A lone tryptophan, set on a strand among small and polar residues, was the most distinctive feature of this site on uS11, a protein of the bacterial small ribosomal subunit. The binder was a helical miniprotein of 66 residues. All structures here were modeled, so every effect on binding is a prediction and none was measured.

Target sequence: MARRPRTRRRDRGQVPVGKAYIQSTFNNTIVTLTDPTGNAVAWGSSGTAGFTGSRKSTAFAAQRAGEEAAKKAMEQGMRQVDVYLRGPGAGREAAVRALQSLVYLSRV

Starting binder: PSLAEQIAAQYRKVFPQFKGMDEVLEDMFEEVKGSKKKRRKLLKQLREDFADIGVDLSEVEDPLDQ

Here is the predicted structure of the unmutated complex.
Amino acid sequence: MARRPRTRRRDRGQVPVGKAYIQSTFNNTIVTLTDPTGNAVAWGSSGTAGFTGSRKSTAFAAQRAGEEAAKKAMEQGMRQVDVYLRGPGAGREAAVRALQSLVYLSRV
Amino acid sequence: PSLAEQIAAQYRKVFPQFKGMDEVLEDMFEEVKGSKKKRRKLLKQLREDFADIGVDLSEVEDPLDQ
Repeated sequence: MARRPRTRRRDRGQVPVGKAYIQSTFNNTIVTLTDPTGNAVAWGSSGTAGFTGSRKSTAFAAQRAGEEAAKKAMEQGMRQVDVYLRGPGAGREAAVRALQSLVYLSRV
Repeated sequence: PSLAEQIAAQYRKVFPQFKGMDEVLEDMFEEVKGSKKKRRKLLKQLREDFADIGVDLSEVEDPLDQ
């Protein structure tokens, strides 16, 4: 029996550096993580984190949205992101802090 | 086309710079495979979230829910 390494399944999971787009609206916080070319790797929102109604606009929901997205991206190898912030909501800073678990952030 | 592919097509109309959403969405729907209730809930959440960022899913239909 040959000791040949198994070929890893090819997908988006080998993305050590990418981009994080945080879209904070009055109703929601949405985090999209992409590779450097804009190919989506992970996506999260206050809604997919389990919050409804007015709670979707809270800083806590935004933290959870960022944490959920970051965990998925880290499973695919992501360790560093450039952060792009949009919108006025209270969740901007909370989502950024949640992404700090990826190691390095730089704001654009 | 699959539900994920339909949603990704609408997403790309608004965000042509973002690719690969079909694969992300397929992974999300795979996680709720086997539960019709969870699948419907995920689709409802996506309709609301995408509407918040300008992506209209009103014409998207789940081919497995027919």

That tryptophan was the target's W43. At the start, the binder's second and third helices lay against it, while the loop before the second helix ran along target residues G38 to A40. Each trial edited the template, meaning the best design so far.

## Trial 1: F50I

Binder F50, in the third helix, rested against the target's W43. Replacing it with isoleucine was predicted to be beneficial, and F50I entered the template. I50 kept the contact, while binder Y11 gained packing and a hydrogen bond with W43, and binder F18 reached target T32. The smaller side chain may have let its neighbors settle around the tryptophan.

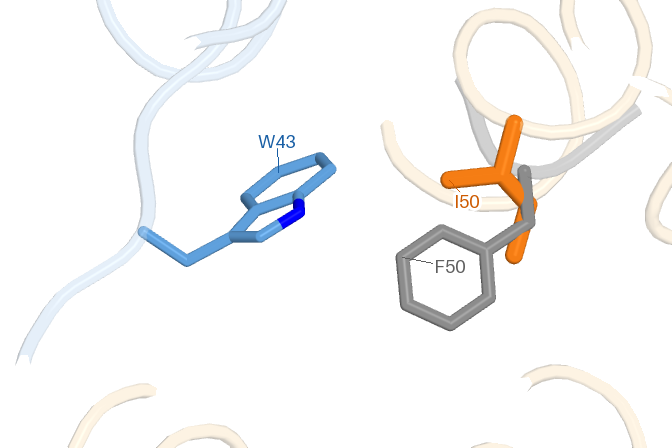
F50I beside target W43, with the old side chain in gray, the new one in orange and the target's residues in blue. Each close-up shows one of several predicted models, with close polar atoms joined by dashes; only those that persist from model to model count as bonds in the text.

## Trial 2: M28Y

Binder M28, in the second helix, touched target W43 and T48. With tyrosine there, the design scored far below the template. Y28 met W43 and hydrogen-bonded to its backbone but missed T48. Binder Y11 lost W43 and binder F18 lost target Y21, suggesting that the rigid ring shifted the fit in this setting.

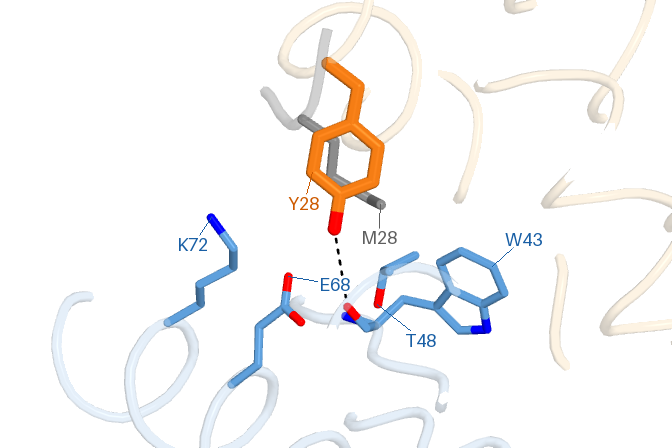
M28Y with target W43, T48, E68 and K72.

## Trial 3: G20N+M28Y+R47K

M28Y returned with edits to binder G20, whose backbone hydrogen-bonded to target N39, and binder R47, which had no stable target contact. Predicted binding improved, and all three edits were carried forward. N20 bonded to N39, and K47 stayed free. Y28 now lay against target W43, T48 and E68, hydrogen-bonding to T48, E68, K72 and the W43 backbone. The tyrosine's effect apparently depended on its companions, though their separate roles were not tested.

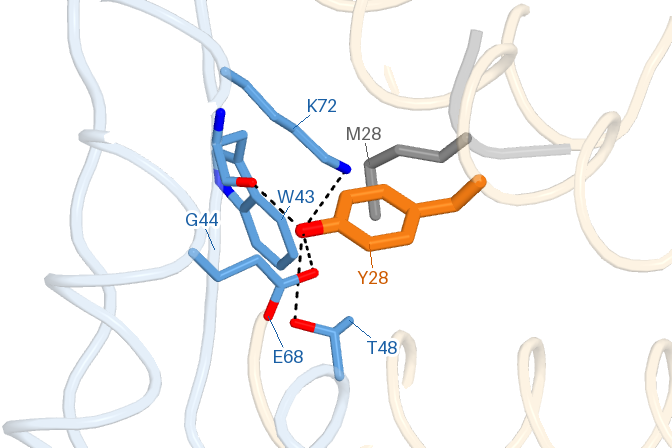
M28Y with target W43, G44, T48, E68 and K72.

## Trial 4: Q6M

Binder Q6 sat in the first helix without a lasting contact to the target. Methionine was predicted to be neutral, and the template stood. M6 made no contact either, as suits a position outside the interface.

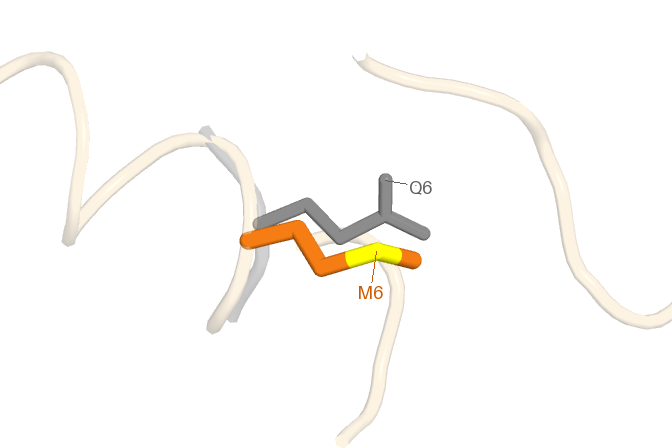
Q6M, with no target residue near enough to draw.

## Trial 5: F18V+L46A+D49F

Binder F18 covered target Y21, T32 and T34, and binder L46 touched W43. Binder D49 lay against target N28 and S45, hydrogen-bonded to S45 and the G47 backbone, and formed a salt bridge with K56. The edited design was expected to be a much weaker binder and was dropped. The model could not place it reliably, leaving no new contacts to interpret. Shrinking two hydrophobic side chains while removing a polar anchor probably cost too much.

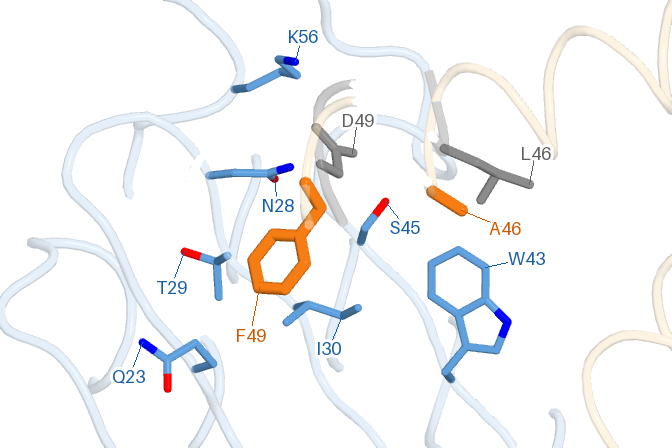
D49F and L46A near target N28, I30, W43, S45 and K56.

## Trial 6: F18N

This edit changed only binder F18, the loop ring over target Y21, T32 and T34. Asparagine was predicted to weaken binding and was not kept. N18 merely grazed those residues and target G38. A short amide probably could not cover the strand surface as a broad ring did.

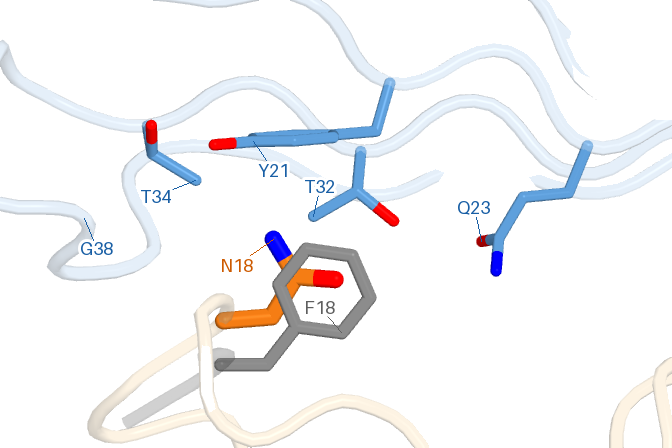
F18N with target Y21, Q23, T32, T34 and G38.

## Trial 7: E31K

Binder E31, in the second helix, formed a salt bridge with target K72. Reversing its charge left predicted binding about unchanged, so E31 stayed. K31 put a positive charge near K72, but flexible side chains at a watery edge can often tolerate that. The bridge seemed to contribute little.

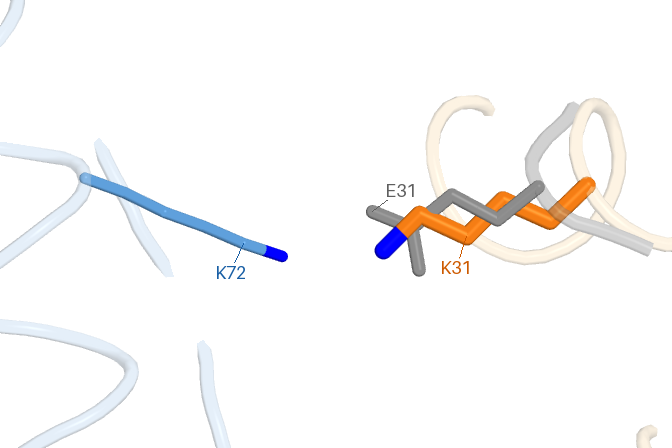
E31K beside target K72.

## Trial 8: R12E

The binder's R12, in the first helix, had no steady partner on the target. The glutamate variant scored above the template and replaced it. E12 also made no direct contact, but binder Y11 regained packing with W43, M21 touched target T32, and D27 formed a salt bridge with target R9. A more negative binder may suit this arginine-rich target, although the contacts did not establish a cause.

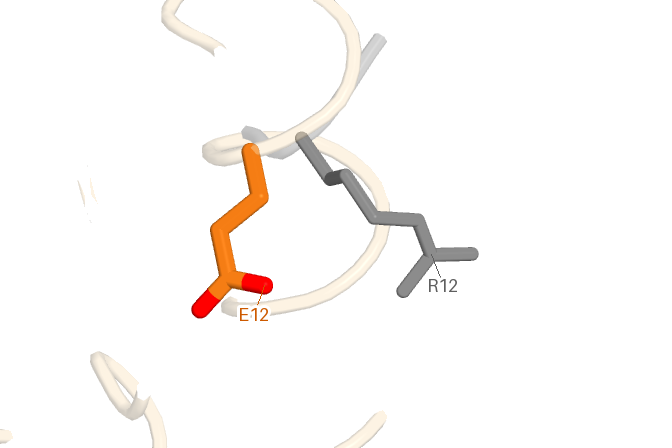
R12E, with no target residue within drawing range.

## Trial 9: K19I+M21Q+D49A

Binder K19 paired its backbone with target G38 and A40 and hydrogen-bonded to the T37 backbone. Binder M21 touched target T32 and W43, while D49 held S45, G47 and K56. Predicted binding was sharply reduced, and the edits were discarded. I19 kept the backbone pairing but lost T37, Q21 met A40 and hydrogen-bonded to W43, and A49 touched only target I30. Losing the aspartate's polar network was a plausible cause, but no edit was isolated.

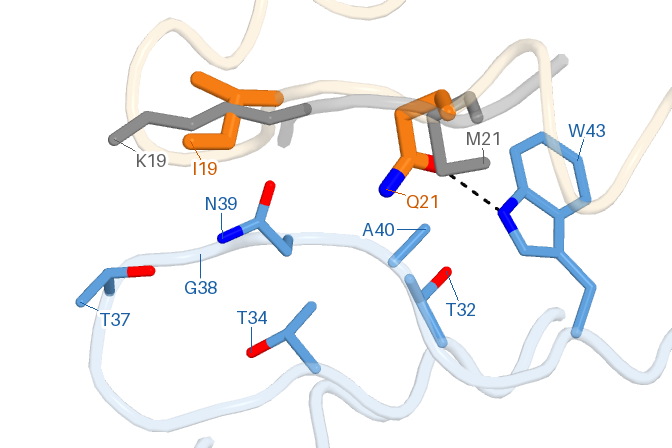
K19I and M21Q near target T32, T37, G38, N39, A40 and W43.

## Trial 10: L25F+I50Y+D52E

Binder L25 and I50 both leaned on target W43, and binder D52 hydrogen-bonded to the target loop at T25, N27 and N28. Together these edits were predicted to be strongly deleterious, so the template was retained. F25 and Y50 both touched W43, but binder Y11 and M21 lost it, and E52 hydrogen-bonded only to T25. Crowding around the tryptophan, an overlong acid, or both could have been responsible.

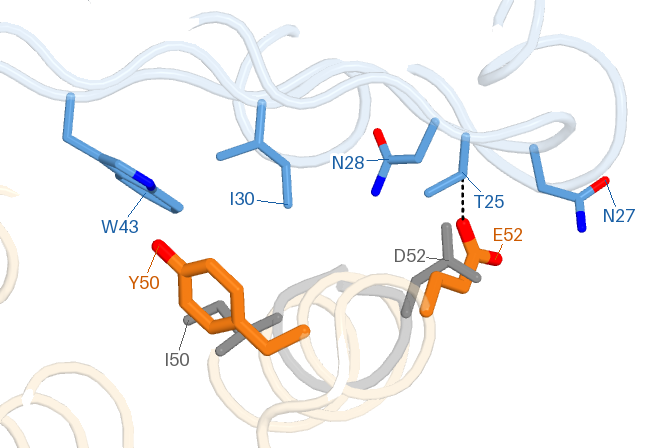
D52E and I50Y with target T25, N27, N28, I30 and W43.

## Trial 11: F15S

Binder F15, in the loop, only brushed target Q23. Serine scored below the template and was set aside. S15 made no stable contact, and binder M21 lost target T32. So faint an original contact hardly explained the result; the ring may have supported the binder's own loop.

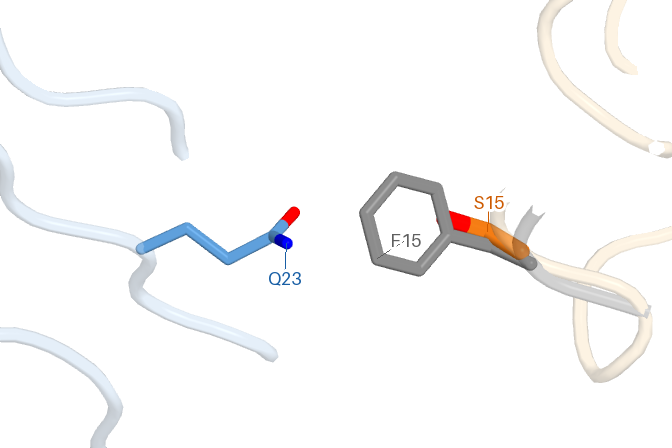
F15S near target Q23.

## Trial 12: Q45R

Binder Q45, in the third helix, made glancing contact with target G47. Arginine was predicted to be neutral and was not adopted. R45 hydrogen-bonded to the G47 backbone, but an exposed bond must compete with water and perhaps gained little.

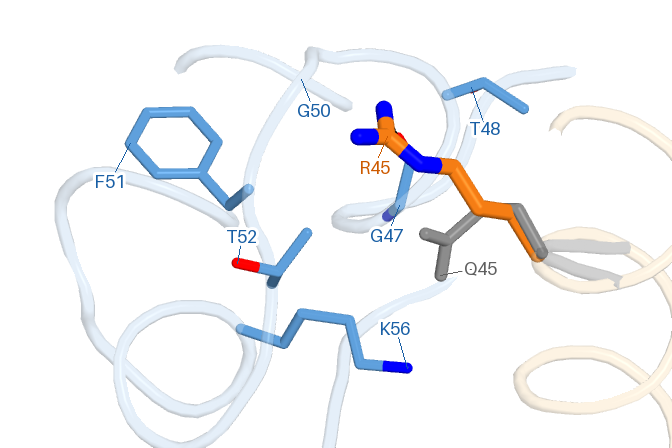
Q45R near target G47, T48 and K56.

## Trial 13: V24E

Binder V24, in the second helix, nestled against target A40, V41, A42 and W43. The glutamate design was expected to be a weaker binder, and valine stayed. E24 gained a salt bridge with target K72 but lost W43, while binder Y28 lost its bond to K72. The bridge probably could not repay the cost of placing a charge against a nonpolar patch.

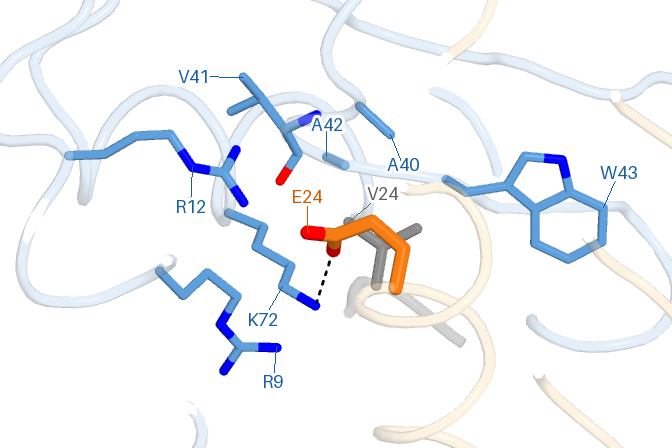
V24E with target A40, V41, A42, W43 and K72.

## Trial 14: K19N

Binder K19 lay along target G38 and N39, with hydrogen bonds to the backbones of T37, G38 and A40. Predicted binding was essentially unchanged with asparagine, and the template kept lysine. N19 lost T37 and touched target R6, but preserved the pairing with G38 and A40. The main chain seemed to matter more here than the side chain.

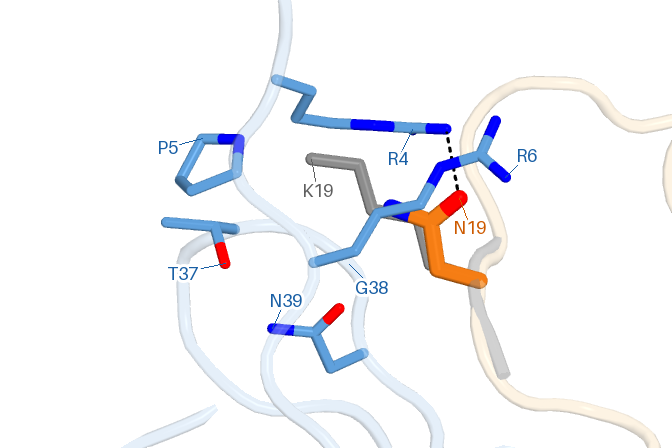
K19N near target R6, T37, G38 and N39.

## Trial 15: L46F

Binder L46, in the third helix, bordered target W43. Phenylalanine was predicted to be deleterious and was left out. F46 still touched W43, but binder Y28 lost its hydrogen bond to target T48, and binder D49 its packing with target S45. The larger ring likely nudged its neighbors out of place.

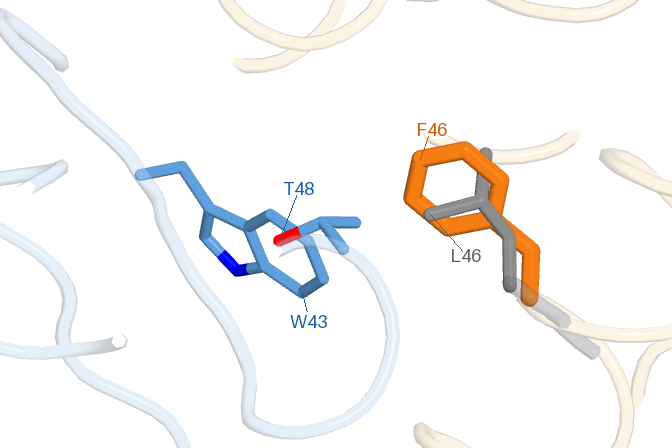
L46F with target W43 and T48.

## Trial 16: Y28F

Binder Y28 touched target W43, T48 and E68 and hydrogen-bonded to T48, E68, K72 and the W43 backbone. Without the hydroxyl, the design scored about level with the template, which stood. F28 lost the hydrogen bonds but still lay against W43 and T48. Those bonds thus appeared dispensable, and probably did not explain the gain in trial 3.

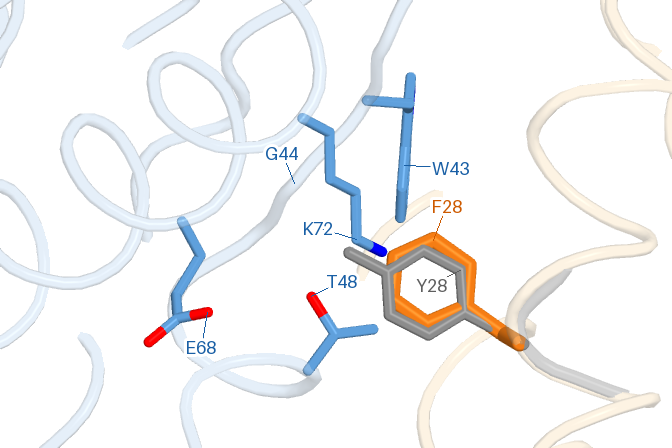
Y28F with target W43, G44, T48, E68 and K72.

## What the target wants

The best design came from trial 8 and carried R12E+G20N+M28Y+R47K+F50I. It scored far above the start, with a confidently predicted interface.

Final binder: PSLAEQIAAQYEKVFPQFKNMDEVLEDYFEEVKGSKKKRRKLLKQLKEDIADIGVDLSEVEDPLDQ

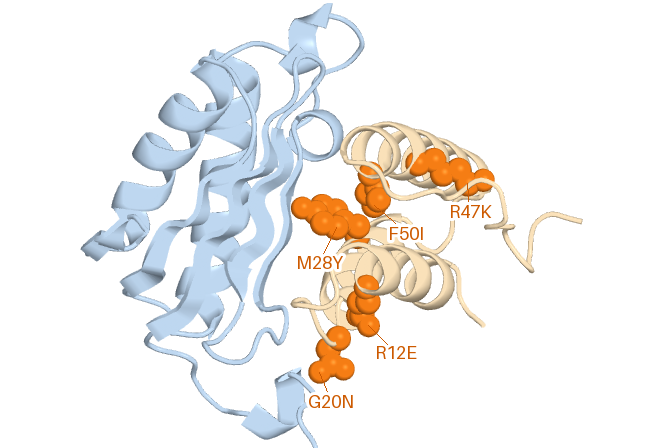
The final complex, with the target in pale blue, the binder in pale orange and the side chains that differ from the start as orange spheres.

The predictions favored surrounding target W43 with closely fitted, mostly hydrophobic side chains at binder positions 11, 21, 24, 25, 28, 46 and 50. Isoleucine was preferred to phenylalanine at 50, and leucine to phenylalanine at 46. Either tyrosine or phenylalanine served at 28, though tyrosine was tolerated only alongside G20N+R47K.

In the binder's loop, they favored phenylalanine at 15 and 18, the latter covering target Y21, T32 and T34, and backbone pairing from position 19 to target G38 and A40. Aspartates at binder 49 and 52 matched the polar patch around target N28, S45 and K56, although both were changed only in combinations. Glutamate was preferred to arginine at binder 12, while positions 6, 31 and 45 tolerated the edits tried.

The predictions argued against extra bulk beside W43, a charge at binder 24, and small polar replacements for the loop's rings. An added hydrogen bond or salt bridge was not enough to improve predicted binding, least of all when it came at the expense of nonpolar packing.